# Fitting a nanobody to a DUF7793 protein

A glycine, the residue with no side chain, sat in a loop at our site, its backbone open to an approaching binder. It belonged to the target, a DUF7793 domain-containing protein from Archangiaceae.

The target sequence: MEVRSQSIWRDGDGIIRAKMKPGIEIGLEDAREAVRAIAGLCEGIQRPVLVDMTALRAMDRAARVYFAGPETAQVESAAALIVSSPLTRAIGNFFMGLNKPLFPTRLFTSEAEALAWLKTFLR

The starting nanobody: QVQLVESGGGLVQTGDSLRLSCAASGRTDNTHKLGWFRQAPGKERELVAAILIGLDYIYYADFAKGRFTISRDNAKNMLYLRMSSLKPEDTAVYYCAARVLVLRGGRYELADYWGQGTQVTVSS

Every structure here was predicted, and every binding outcome was computed from those models, not measured. Numbering ran sequentially along each chain, without an antibody scheme.

At the start, the nanobody's CDR2 loop lay against target Val35, Ala39, Gly40, Glu43, Gln74 and our glycine, Gly44. CDR1 met target Pro70 and Glu71, while CDR3 reached target Pro70 and Leu102. A script chose the mutations, always in the nanobody.

## Round 1: Leu52→Tyr

Leu52, in CDR2, rested against target Gln74. The tyrosine variant was predicted to bind more strongly than the start, and it became the best design so far.

Tyr52 reached both Gln74 and Val75 of the target, and binder His32 and Arg99 also gained contact with that glutamine. The larger ring probably filled the space better.

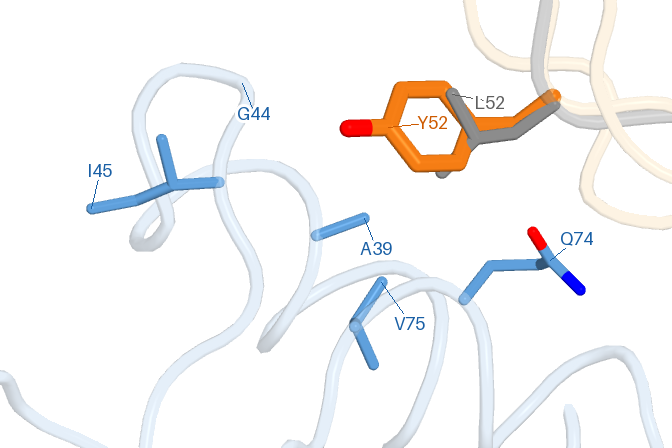
Leu52→Tyr near target Gln74 and Val75, with the old side chain gray, the new one orange and target residues blue. Only one of the repeated predictions is pictured each time, with dashes for its possible hydrogen bonds; only those that persist from model to model count as bonds in the text.

## Round 2: His32→Ile, Leu55→Ile, Tyr57→Phe

His32, in CDR1, touched target Pro70 and Gln74 and hydrogen-bonded to target Glu71. In CDR2, Leu55 met target Val35 and Glu71, while Tyr57 covered target Ala39 and Gly40. Together, the mutations seemed to diminish predicted affinity sharply and were dropped.

The new residues kept the packing, but Ile32 lost the hydrogen bond. Losing it without replacement may have hurt, as may isoleucine's branching near the backbone; no single cause was isolated.

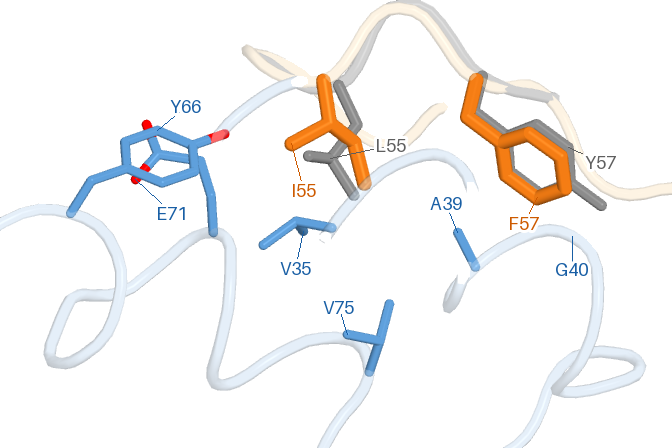
Leu55→Ile and Tyr57→Phe near target Val35, Ala39 and Gly40.

## Round 3: Tyr57→Asp, Leu101→Glu, Glu109→Gln

Tyr57 lay over target Ala39 and Gly40. In CDR3, Leu101 contacted target Pro70 and Leu102, and Glu109 grazed the latter. Swapped into the best design so far, these mutations severely impaired modelled binding.

No reliable pose emerged, so the new contacts were unknown. Placing two carboxylates against nonpolar surfaces was plausibly costly, since charges resist losing their water.

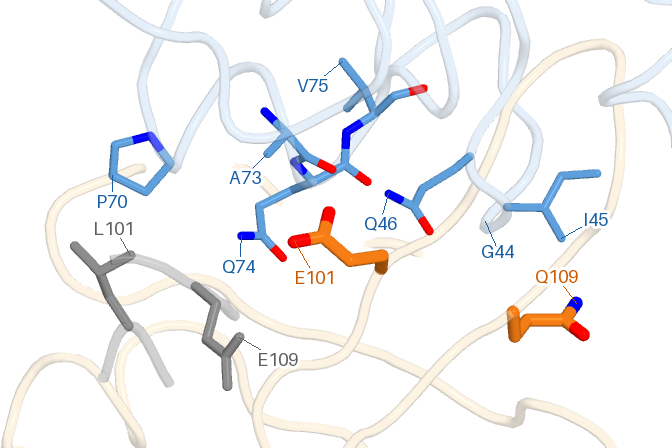
Leu101→Glu and Glu109→Gln, laid onto the earlier pose, near target Pro70 and Gln74.

## Round 4: Tyr59→Lys

Tyr59, in CDR2, leaned on target Glu43 and Gly44 and hydrogen-bonded to that glutamate's backbone. With lysine there, the prediction was that binding would be badly compromised.

The nanobody could not be placed with confidence. Although lysine offered a charge opposite to glutamate's, this loop apparently suited a flat ring bonding to its backbone.

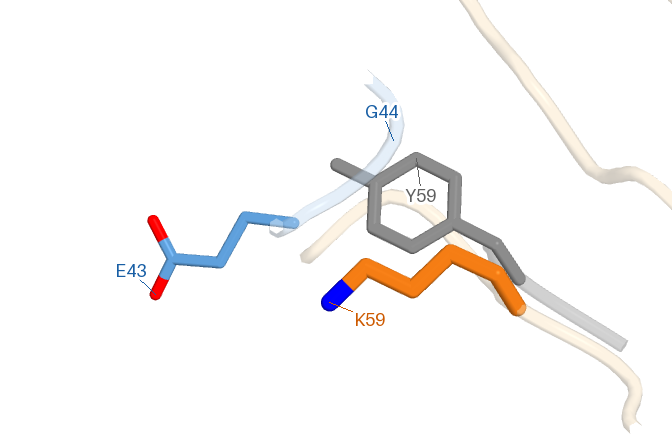
Tyr59→Lys beside target Glu43 and Gly44.

## Round 5: Leu55→Pro

Leu55 nestled against target Val35 and Glu71 and made a backbone hydrogen bond to target Arg36. The proline variant's computed binding was far weaker than that of the best design so far.

Its position on the target was uncertain. Proline has less reach, lacks an amide hydrogen and restricts the backbone, so it may have disturbed both packing and loop shape.

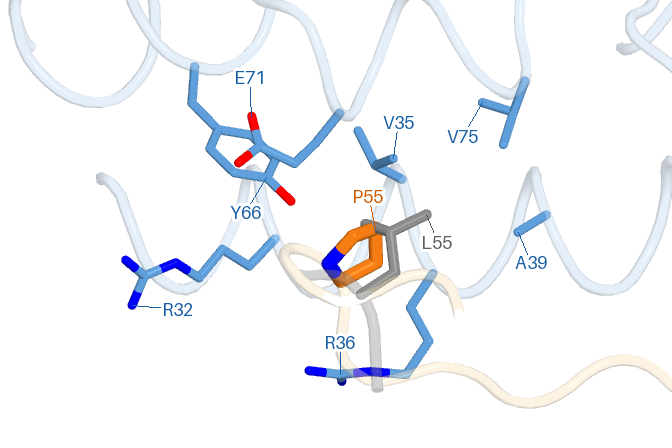
Leu55→Pro near target Val35, Arg36 and Glu71.

## Round 6: His32→Phe, Tyr52→Leu, Glu109→Tyr

His32 bonded to target Glu71, Tyr52 covered target Gln74 and Val75, and Glu109 brushed target Leu102. This combination appeared to reduce predicted affinity greatly.

There was no dependable complex to inspect. Undoing the first round probably contributed, and phenylalanine could not have supplied histidine's hydrogen bond.

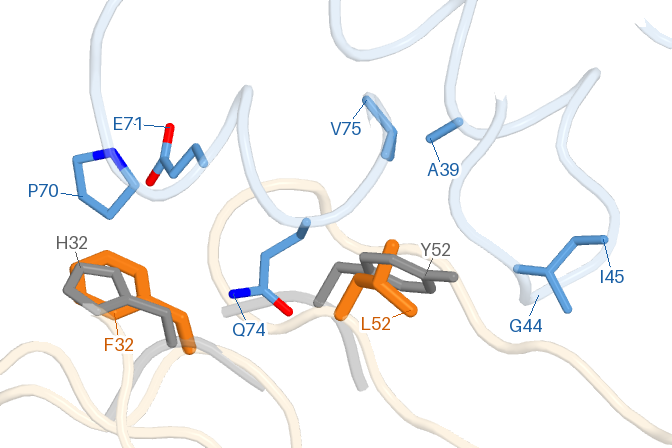
His32→Phe and Tyr52→Leu near target Pro70, Glu71 and Gln74.

## Round 7: Tyr52→Asp, Asp56→Ser, Tyr57→Ser

Within CDR2, Tyr52 met target Gln74 and Val75, Asp56 made a backbone hydrogen bond to target Arg36, and Tyr57 met target Ala39 and Gly40. Introduced together, the mutations heavily impaired computed binding.

The model settled on no convincing arrangement. Trading two rings for small polar groups likely removed much of the loop's packing surface.

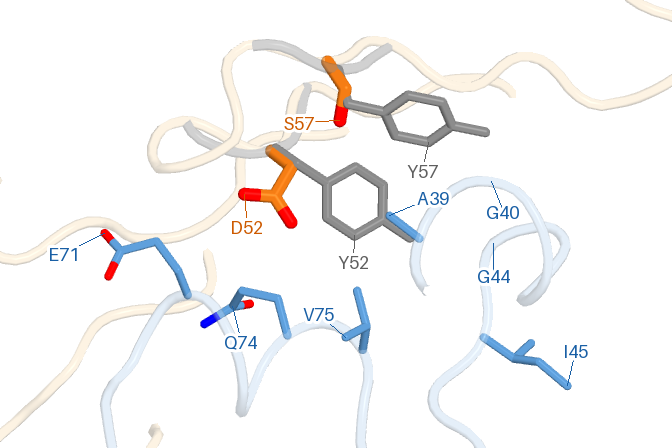
Tyr52→Asp and Tyr57→Ser, overlaid on the earlier pose, near target Ala39, Gly40 and Gln74.

## Round 8: Tyr52→Trp, Tyr57→Asn, Leu110→Met

The two tyrosines held those same contacts, while Leu110 in CDR3 skimmed target Pro70, Ala73, Gln74 and Leu102. If these mutations were made, the model suggested, binding would suffer greatly.

Without a trustworthy pose, the cause stayed open. Tryptophan may have been too bulky, or asparagine too small and polar.

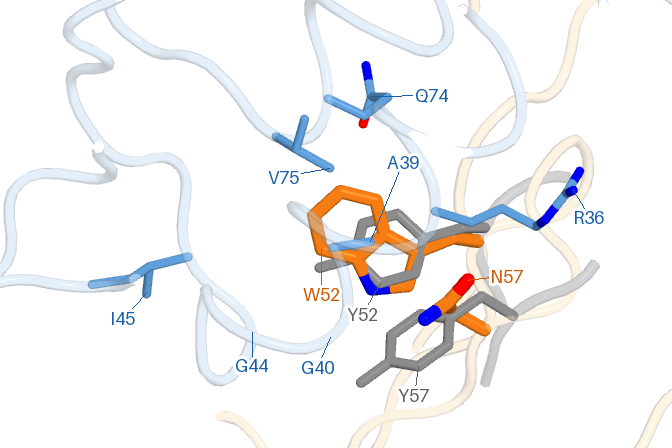
Tyr52→Trp and Tyr57→Asn near target Ala39, Gly40 and Gln74.

## Round 9: Asp29→Ser, Tyr57→Phe, Asp112→Ala

Neither Asp29 in CDR1 nor Asp112 in CDR3 touched the target consistently; Tyr57 still covered target Ala39 and Gly40. This variant's predicted binding was stronger than that of the best design so far, and all three mutations were carried forward.

Phe57 kept the same contacts, so the hydroxyl seemed dispensable. Binder Lys33 gained packing against target Gln74 as binder Arg99 lost it. These contacts did not clearly explain the gain, though removing two negative charges may have mattered.

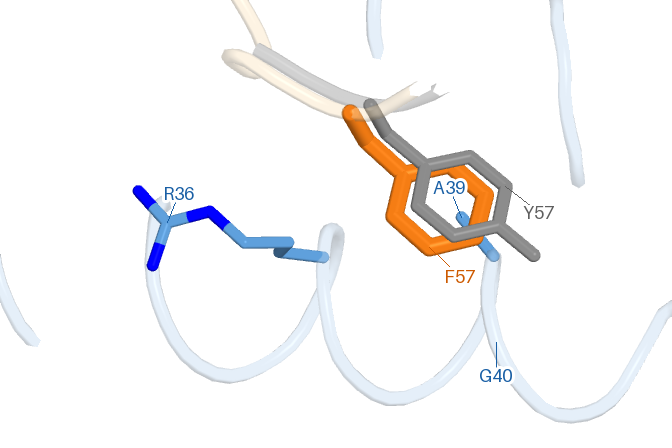
Tyr57→Phe beside target Arg36, Ala39 and Gly40.

## Round 10: Asn30→Ser, His32→Leu, Lys33→Arg, Gly54→Asn

In CDR1, Asn30 had no lasting contact, His32 bonded to target Glu71, and Lys33 touched target Gln74 and bonded to target Gly44's backbone. Gly54, in CDR2, lightly touched target Tyr66 and Glu71. The four mutations seemed to enhance modelled affinity, and all were kept.

Leu32 retained packing against target Pro70 and Gln74 but lost the bond to target Glu71, which Asn54 now supplied. That handover might explain the contrast with round 2, although no mutation was tested alone. Arg33 kept only the backbone bond.

Elsewhere, binder Arg99 regained target Gln74 and binder Arg107 met target Lys100. Binder Tyr52 and Leu55 lost their packing against target Val75 and Glu71, respectively.

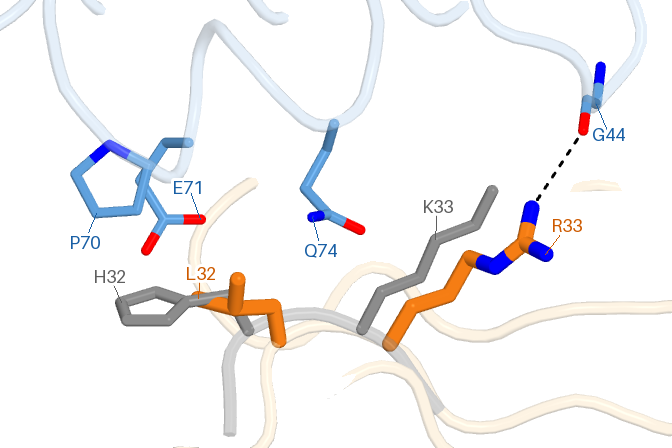
His32→Leu and Lys33→Arg near target Gly44, Pro70, Glu71 and Gln74.

## Round 11: Phe57→His

Phe57 spanned target Ala39 and Gly40. Swapped into the best design so far, histidine impaired predicted binding and was not kept.

His57 touched target Ala39 and hydrogen-bonded to its backbone, but lost target Gly40. The packing just gained by binder Arg99 and Arg107 also disappeared. A new hydrogen bond apparently could not replace a broader, nonpolar ring.

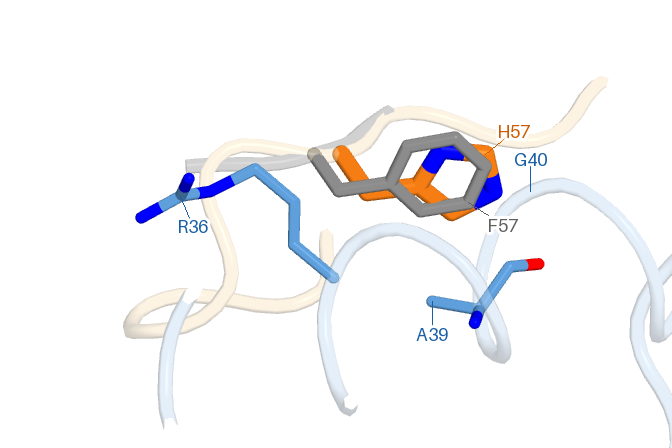
Phe57→His beside target Arg36, Ala39 and Gly40.

## Round 12: Tyr52→Lys, Asp56→His, Leu101→Phe

Tyr52 pressed on target Gln74, Asp56 grazed target Arg36, and Leu101 met target Pro70. With these mutations, binding was expected to be severely compromised.

The new contacts could not be read reliably. Losing the tyrosine ring or crowding the target proline could each have contributed.

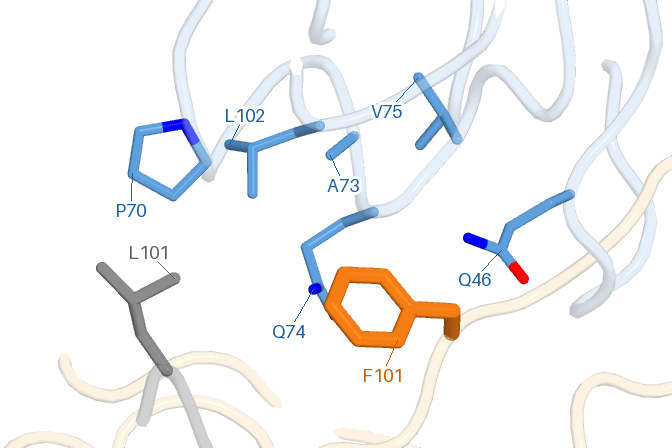
Leu101→Phe, laid onto the earlier pose, near target Pro70 and Leu102.

## Round 13: Tyr52→Leu, Leu55→Thr, Tyr59→Gly, Gly106→Ala

Tyr52 touched target Gln74, Leu55 target Val35, and Tyr59 target Glu43 and Gly44. Gly106, in CDR3, made a backbone hydrogen bond to target Lys100. This variant's computed binding fell far below that of the best design so far.

No pose was convincing, perhaps because three CDR2 contact residues had shrunk at once.

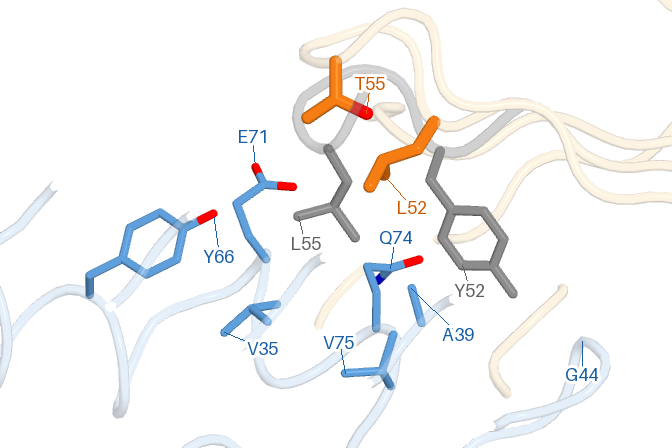
Leu55→Thr and Tyr52→Leu, overlaid on the earlier pose, near target Val35 and Gln74.

## Round 14: Tyr59→Phe, Arg99→Gly, Gly105→Pro

Tyr59 bonded to target Glu43's backbone. In CDR3, Arg99 hydrogen-bonded to both backbone and side chain of target Gln74, and Gly105 brushed target Lys100. The mutations seemed to cut predicted affinity steeply.

The complex was too uncertain to interpret. Lost hydrogen bonds were a plausible cause, as was a loop stiffened by proline.

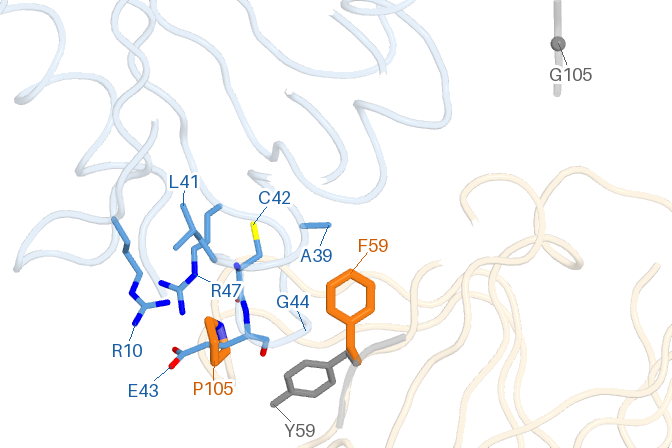
Tyr59→Phe and Gly105→Pro, laid onto the earlier pose, with target Glu43 and Gly44.

## Round 15: Phe57→Tyr, Tyr59→Gly, Arg99→Gly

Phe57 covered target Ala39 and Gly40, Tyr59 held target Glu43 and Gly44, and Arg99 engaged target Gln74. Placed in the best design so far, the mutations greatly impaired modelled binding.

The placement was again unreliable. Since tyrosine had served at binder position 57 before, the two side chains lost to glycine were the likelier cause.

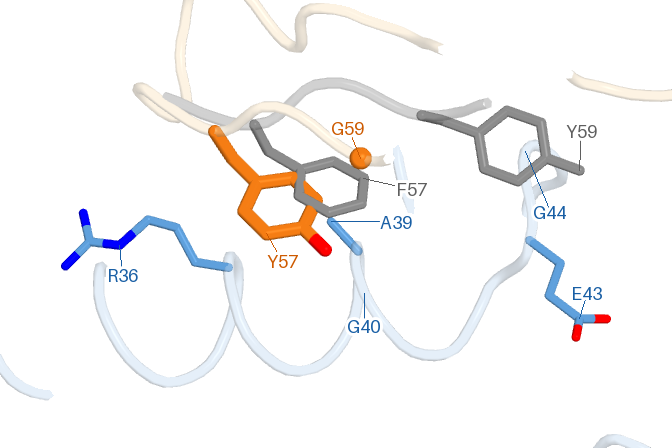
Phe57→Tyr and Tyr59→Gly near target Ala39, Gly40, Glu43 and Gly44.

## What the target wanted

The overall best came from round 10 and was predicted to bind far better than the start. It carried Asp29→Ser, Asn30→Ser, His32→Leu, Lys33→Arg, Leu52→Tyr, Gly54→Asn, Tyr57→Phe and Asp112→Ala.

Its sequence: QVQLVESGGGLVQTGDSLRLSCAASGRTSSTLRLGWFRQAPGKERELVAAIYINLDFIYYADFAKGRFTISRDNAKNMLYLRMSSLKPEDTAVYYCAARVLVLRGGRYELAAYWGQGTQVTVSS

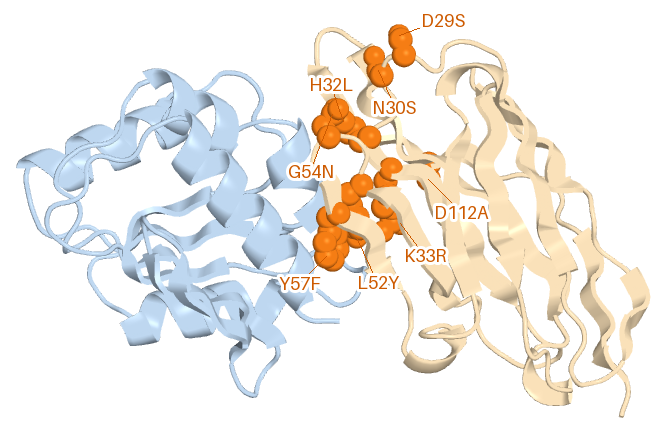
The final complex, with the target pale blue, the binder pale orange and side chains that differ from the start as orange spheres.

The predictions favored an aromatic CDR2: Tyr52 against target Gln74, Phe57 over target Ala39 and Gly40, and Tyr59 along target Glu43 and Gly44, with Leu55 on target Val35. Single mutations supported each of these four binder positions.

With less direct evidence, they favored leucines at binder positions 32 and 101 around target Pro70. They also favored hydrogen-bond donors for target Glu71, Gly44 and Gln74, supplied by binder Asn54, Arg33 and Arg99, respectively.

The binder changes they disfavored were proline at 55, lysine at 59, histidine at 57, and combinations that traded contact rings for small or charged residues.